# Designing a minibinder against a YbjN domain-containing protein

The target, a YbjN domain-containing protein from Rikenellaceae: MKTRITLLLLTLALLFPATTAWGADGPSAFAKRTQKEIMAYLRDAGYAPQIDEDGDILFTYQELKCYISLEDGDEGELFTKTFLLFSIPEDMTATDEVLLREAINKANEEYRMVKCYYTDTRILFMVDSWIRNASDYTSFFKLYMRGLHYASNEVMYGEE

The starting 85-residue minibinder: MARRRLSKDQILEVLRRARRRLRRNPDDDESLEWFRMYARLLIRALKYTGVSKEKIEELTRLLRRARDGDGYDEFGDAFERVVRS

Modelled complex:
């Protein structure tokens, strides 16, 4: 059974109930415990993580706002998203989009594990991962952040 | 999808719009971030128009050191000169 938006899954929130369709039952005890362990890891690593209003972990990585969301899977695993968001200018044109799509395509081709895409309002860089415990996540955290850092620099800054 | 190569005229159009956008909000960190993004993408697009590697490196250096409106104006002026040359 895939996750269902309407009843049993959290959107990006660990607690609640602002989005009943997503968190009608709230996050599992396992998801809550895992999030706490990831938070502890981030604090020990010198970040100042907090839980944002959507229930995601929010912290600063090298001047960038970074988010970590956890969602219960169907078989006792957790789906994690580790991501950066950037605003898009309101007056982006079709010509501007040609430039952006080319840079995004190159970033997606060049950097493993990281996907990049945009919506009407945001450019997103995201690492998705299935985990069965906090150690699965924290063991690769530095690689996730390195990927996000490089991919976002490729599109946004060009700094090495 | 359509071909990704922009003409020099299209590149200038994007640059000039980005310069106007920044001039409307010159002290805004988000506007500065957007300008740097566009500038970087425009340098990349310019590589496919036959501009010399030397000119591309010059624009890259100017962008890297730009810190304020004067630096971004210097970059924009240099970029337009390179495209028109």
């Amino acid at each position: 059974m895939k996750t269902r938006i309407t009843l049993l899954l959290l959107t990006l929130a660990l607690l609640f109930p602002a989005t009943t369709a997503w968190g009608a039952d709230g996050p599992s005890a396992f998801a809550k415990r895992t999030q706490k362990e990831i938070m502890a890891y981030l604090r020990d690593a010198g970040y100042a993580p907090q839980i944002d209003e959507d229930g995601d972990i929010l912290f600063t990585y090298q001047e960038l706002k970074c988010y970590i969301s956890l969602e219960d899977g169907d078989e006792g695993e957790l789906f994690t998203k580790t991501f950066l968001l950037f605003s898009i200018p309101e007056d982006m044109t079709a010509t501007d989009e040609v430039l952006l799509r080319e840079a995004i395509n190159k970033a997606n081709e060049e950097y493993r594990m990281v996907k990049c895409y945009y919506t009407d309002t945001r450019i997103l860089f995201m690492v998705d991962s299935w985990i069965r415990n906090a150690s699965d996540y924290t063991s690769f955290f530095k690689l996730y952040m390195r990927g996000l850092h490089y991919a976002s620099n490729e599109v946004m800054y060009g700094e090495e | 999808m359509a071909r990704r190569r922009l003409s020099k005229d299209q590149i200038l159009e994007v640059l000039r719009r980005a310069r106007r956008r920044l001039r409307r909000n010159p002290d805004d960190d988000e506007s500065l971030e957007w300008f740097r993004m566009y500038a970087r993408l425009l340098i990349r697009a310019l590589k496919y128009t036959g501009v010399s590697k030397e000119k591309i490196e010059e624009l890259t250096r100017l962008l890297r050191r730009a810190r304020d409106g004067d630096g971004y104006d210097e970059f924009g002026d240099a970029f337009e000169r390179v495209v028109r040359s």

The site spans the target's helical residues around T95–K106 and E154–Y157, the strand at F86 and S87, and the loop from I88 to T93. Below, residues numbered 86 or higher are the target's, and the rest are the binder's. All structures and mutation effects are inferred by computation, not measured. Each step is compared with the parent sequence, the best design up to that point.

## The N-terminal loop and helix 2

Problem: Would L6M+R44L be expected to bind less well than the parent sequence?

Solution: Yes, weaker binding is predicted. In the parent, loop residue L6 rests on the target's T95, V98 and L99, while R44 in helix 2 forms a salt bridge with E154. The variant cannot be placed reliably, and either mutation could be responsible.

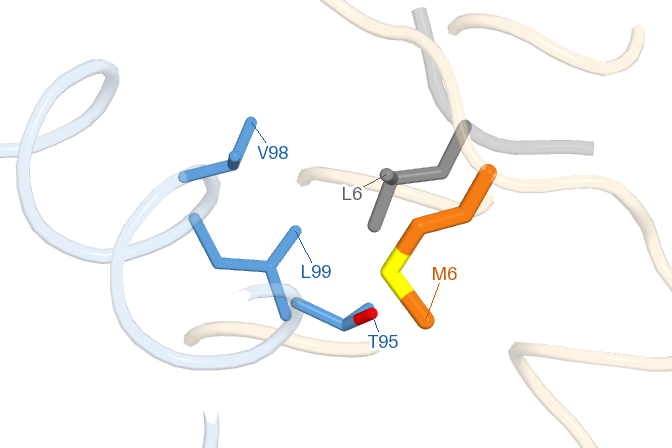
L6M near target T95, V98 and L99, with the old side chain gray, the new one orange and target residues blue. Dashes in these pictures mark polar contacts in a single prediction; the discussion ignores those that don't recur across predictions.

Problem: Is R4M predicted to bind less well?

Solution: Yes, its modelled binding is poorer. Loop residue R4 only grazes the target's V98 and E102. Methionine removes a positive charge near that glutamate, but with no dependable model of the complex, the cause stays uncertain.

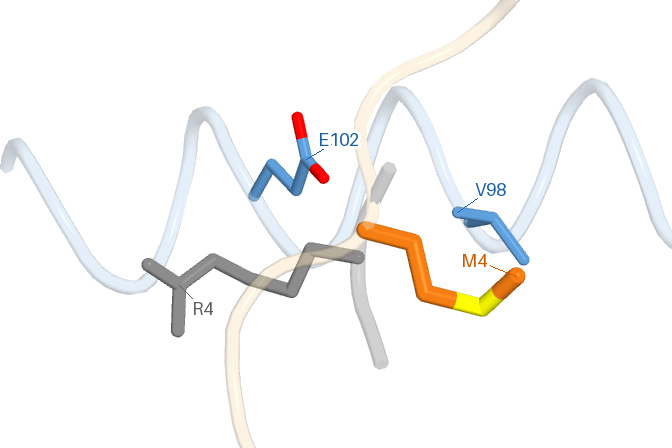
R4M near target V98 and E102.

Problem: If E33M were adopted, would it be worth keeping?

Solution: Yes, predicted binding improves, and it joins the parent sequence. E33 in helix 2 lies against the target's Y157 and hydrogen-bonds to it. Methionine gives up that bond but reaches F86 and M156 as well, which suggests that this patch prefers a nonpolar partner. The gain comes despite losing the R44–E154 salt bridge.

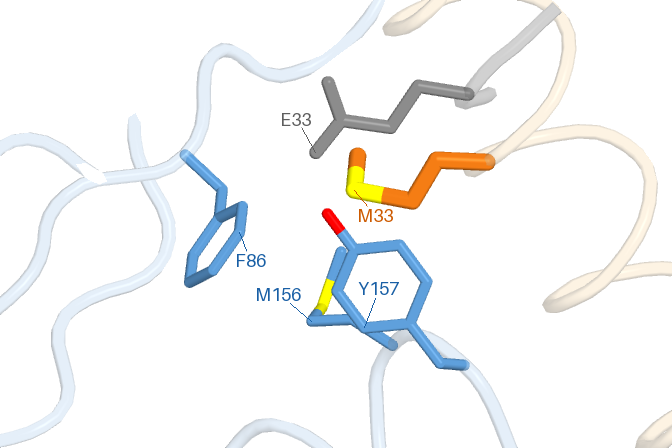
E33M near target F86, M156 and Y157.

## Helix 1 and the target's P89–D96 stretch

Problem: Would V14F leave predicted binding any different?

Solution: Yes, much weaker binding is expected. V14 in helix 1 sits against the target's T95. Phenylalanine may be too bulky there, though the variant yields no trustworthy arrangement to confirm it.

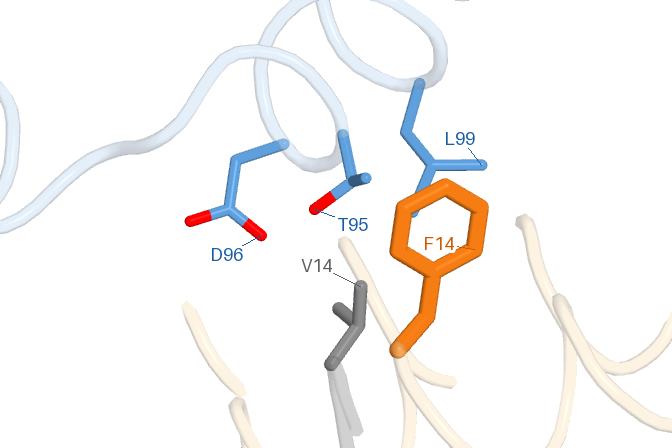
V14F near target T95, D96 and L99.

Problem: Would R21Q+R44Q be expected to bind less well?

Solution: Yes, a decline is predicted. R21 in helix 1 leans on the target's P89 and forms salt bridges with D91 and D96; glutamine offers only a hydrogen bond to D91. Binder R17 also lets go of D91 and T93. Q44 removes a like charge near the target's K106 but makes no lasting contact. Position 21 is the likelier cause, though it is not isolated here.

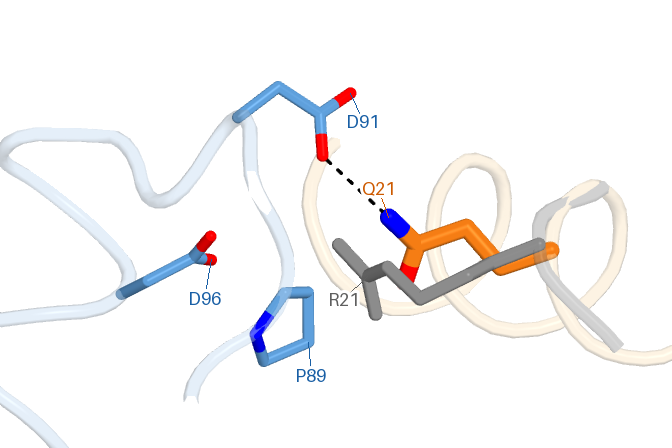
R21Q near target P89, D91 and D96.

Problem: Is R21L predicted to bind less well?

Solution: Yes, its computed binding falls short of the parent's. Leucine cannot form salt bridges and merely brushes the target's P89 and D91. With both neutral replacements faring worse, this acidic stretch seems to favor a long, positive side chain.

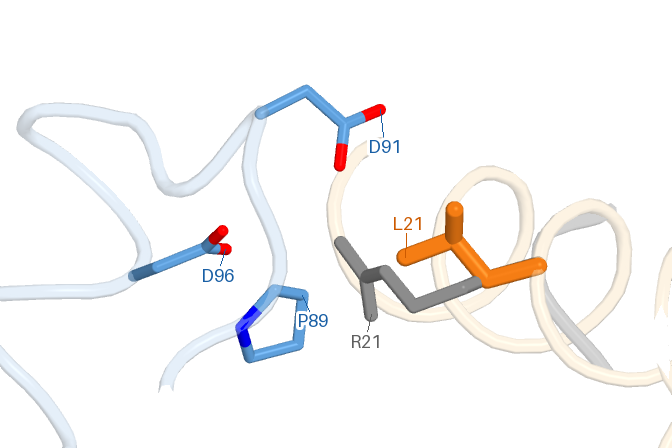
R21L near target P89, D91 and D96.

## The face of helix 2

Problem: If L41M were adopted, would it be worth keeping?

Solution: No, predicted binding declines with it. Leucine and methionine both nestle against the target's L99 and A103, so the contacts do not explain the difference.

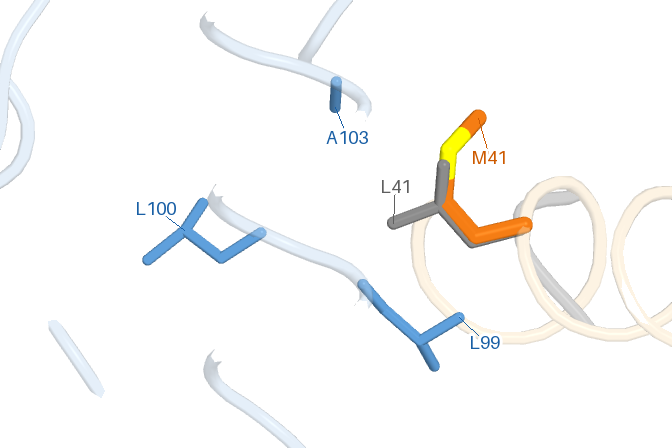
L41M near target L99, L100 and A103.

Problem: Would Y38F leave modelled binding any different?

Solution: Yes, it is predicted to be much stronger, and the mutation is carried forward. Y38 touches and hydrogen-bonds to the target's D96. Without the hydroxyl, the ring settles against M92 and L99 as well as D96. Binder Q10 gains contact with T95, and V14 and R17 with D96, although R21 loses its salt bridge to D96. A nonpolar ring apparently lets the surfaces fit more closely.

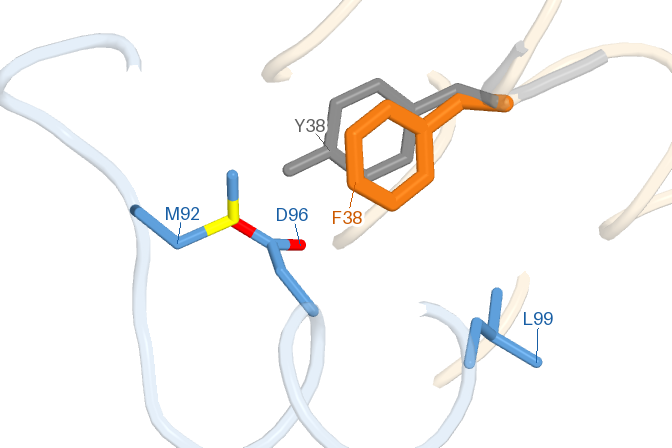
Y38F near target M92, D96 and L99.

Problem: Would R4Q+F38Q be expected to bind less well?

Solution: Yes, far weaker binding is predicted. Q4 touches the target's V98, as R4 does in the parent. Q38 hydrogen-bonds to D96 but abandons M92 and L99, and helix 1 contacts loosen. Losing the ring is the probable cause, although R4Q may contribute.

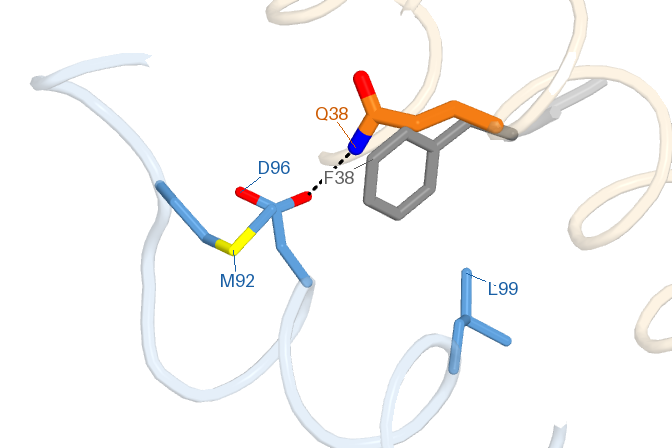
F38Q near target M92, D96 and L99.

Problem: Is M33N predicted to bind less well?

Solution: Yes, its modelled binding is much poorer. Asparagine retains the target's Y157 and hydrogen-bonds to it, but no longer reaches F86 or M156. As with glutamate, a polar bond seems a poor substitute for covering this hydrophobic patch.

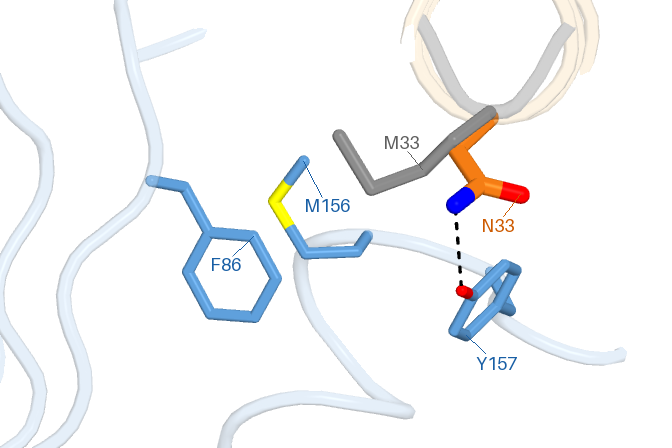
M33N near target F86, M156 and Y157.

## Across both helices and the loop

Problem: If Q10H were adopted, would it be worth keeping?

Solution: Not especially; predicted binding barely changes, and the parent stays. Glutamine and histidine both rest on the target's T95, so this helix 1 position appears to accept either.

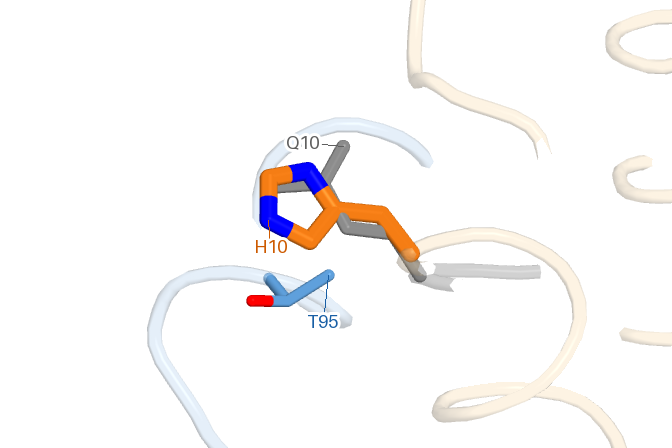
Q10H near target T95.

Problem: Would M37F leave predicted binding any different?

Solution: Yes, stronger binding is expected, and this becomes the parent sequence. M37 in helix 2 contacts the target's L100, V155 and M156. Phenylalanine keeps these and adds A103, plausibly filling the nonpolar hollow more completely. Binder R36 gains a hydrogen bond to the Y157 backbone, while E30 loses its bond to the S87 backbone.

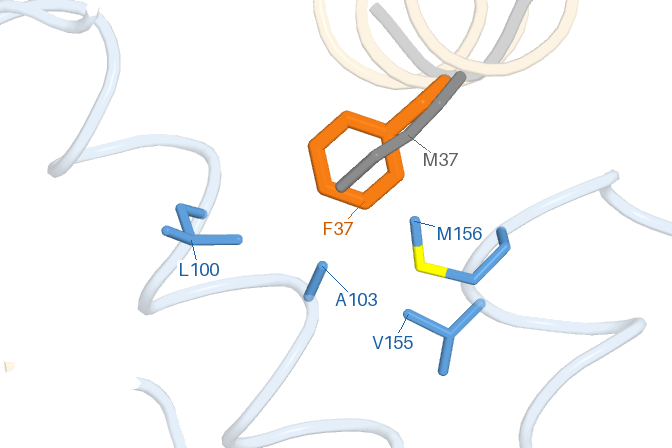
M37F near target L100, A103, V155 and M156.

Problem: Would D9E be expected to bind less well?

Solution: No, comparable binding is predicted, and the parent is retained. Neither acidic side chain at this helix 1 position engages the target steadily. The R36–Y157 hydrogen bond disappears at little apparent cost.

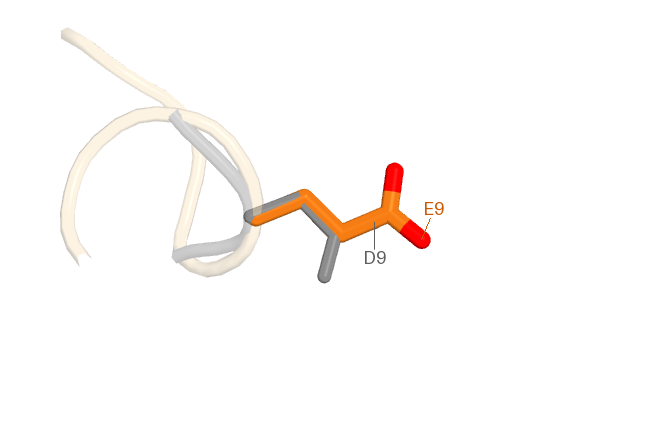
D9E, with no target residue close enough to be drawn.

Problem: Is E13H+F37R predicted to bind less well?

Solution: Yes, its computed binding is far poorer, and no reliable complex emerges. In the parent, E13 of helix 1 only skims the target's T93 and T95, whereas F37 sits among L100, A103, V155 and M156. Placing a charge in that hollow is the likelier problem, but the mutations are not tested separately.

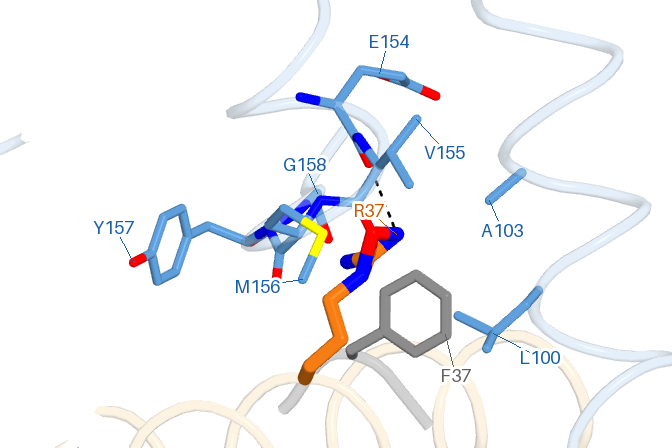
F37R near target L100, A103 and E154–G158.

Problem: If R3M+L41M were adopted, would the pair be worth keeping?

Solution: Yes, predicted binding improves, and both are carried forward. Loop residue R3 has no stable contact, whereas M3 lies on the target's L99 and E102. M41 keeps L99 and A103 and adds E102. Binder W34 gains L100, while R4 leaves V98 and L6 leaves T95. L41M alone does worse in an earlier parent, so the gain could reflect M3, the pairing or the phenylalanines now nearby.

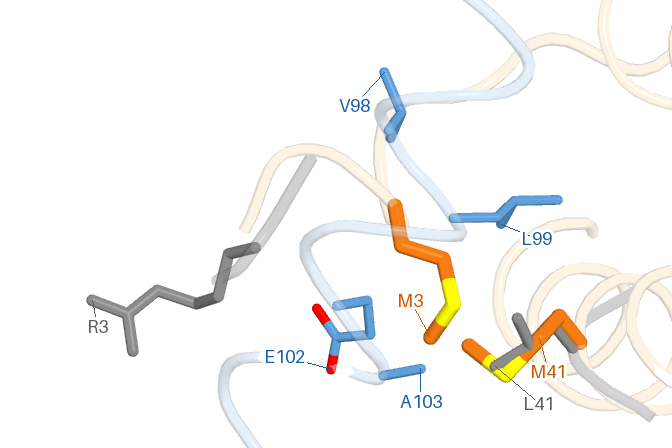
R3M+L41M near target V98, L99, E102 and A103.

Problem: Would F38R leave modelled binding any different?

Solution: Yes, weaker binding is expected. Arginine forms a salt bridge with the target's D96 but gives up the ring's contacts with M92 and L99. Binder Q10 and V14 also lose contacts. Even a complementary charge seems unable to replace nonpolar packing here.

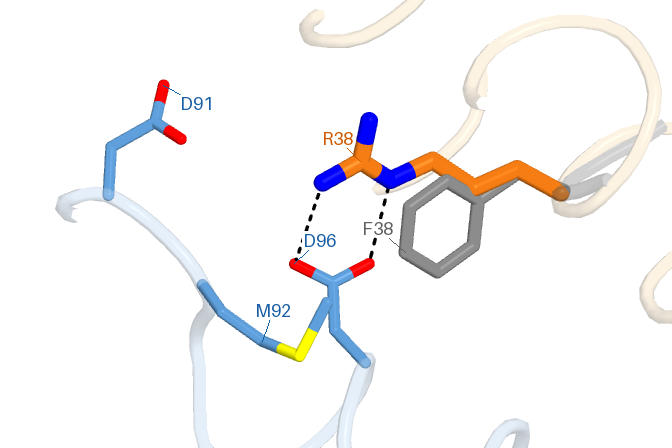
F38R near target D91, M92 and D96, with the old binder laid onto the new pose.

Problem: Would R44E be expected to bind less well?

Solution: No, similar binding is predicted, so the parent stands. R44 scarcely reaches the target's K106, and glutamate forms no persistent contact despite its opposite charge. Position 44 appears peripheral in this parent.

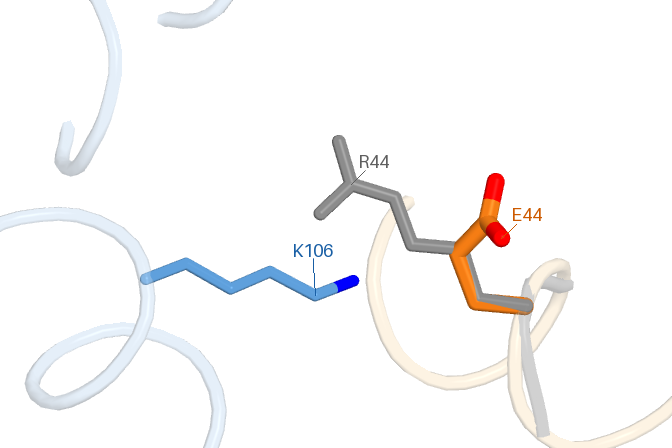
R44E near target K106.

## What the target wants from a binder

The best design carries R3M+E33M+M37F+Y38F+L41M. It has a confidently modelled interface and is predicted to bind far better than the start.

Its sequence is: MAMRRLSKDQILEVLRRARRRLRRNPDDDESLMWFRFFARMLIRALKYTGVSKEKIEELTRLLRRARDGDGYDEFGDAFERVVRS

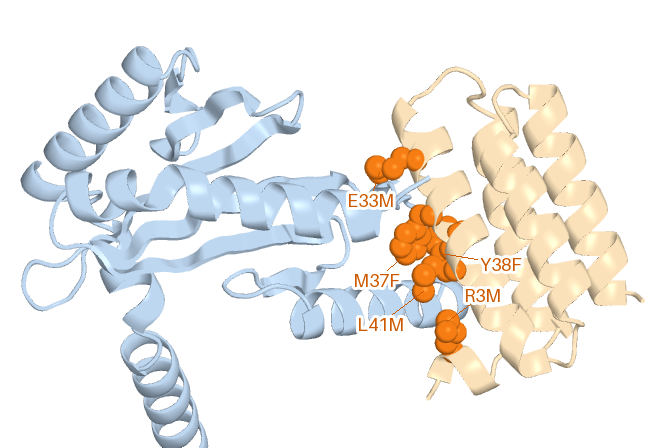
The final complex, with the target pale blue, the binder pale orange and side chains that differ from the start as orange spheres.

The predictions favor a nonpolar face on helix 2: methionine at 33 against the target's F86, M156 and Y157, phenylalanine at 37 against L100, A103 and V155, and phenylalanine at 38 against M92, D96 and L99. Binder W34, never varied, lies among I88, P89, M92, L100, I123 and M156. Binder M3, L6, M41 and L42 surround L99, with the methionines favored only as a pair.

Beside this core, the models favor arginine at 21, paired with the target's D91, while the unchanged R17 pairs with D96 and R40 hydrogen-bonds to the V155 and Y157 backbone. Positions 9, 10 and 44 tolerate the single mutations tried.

The predictions argue against bulk at 14, neutral residues at 21, methionine at 4, and polar or charged side chains at 33, 38 and probably 37. At 33 and 38, covering the target's hydrophobic surface appears to be worth more than a hydrogen bond or salt bridge.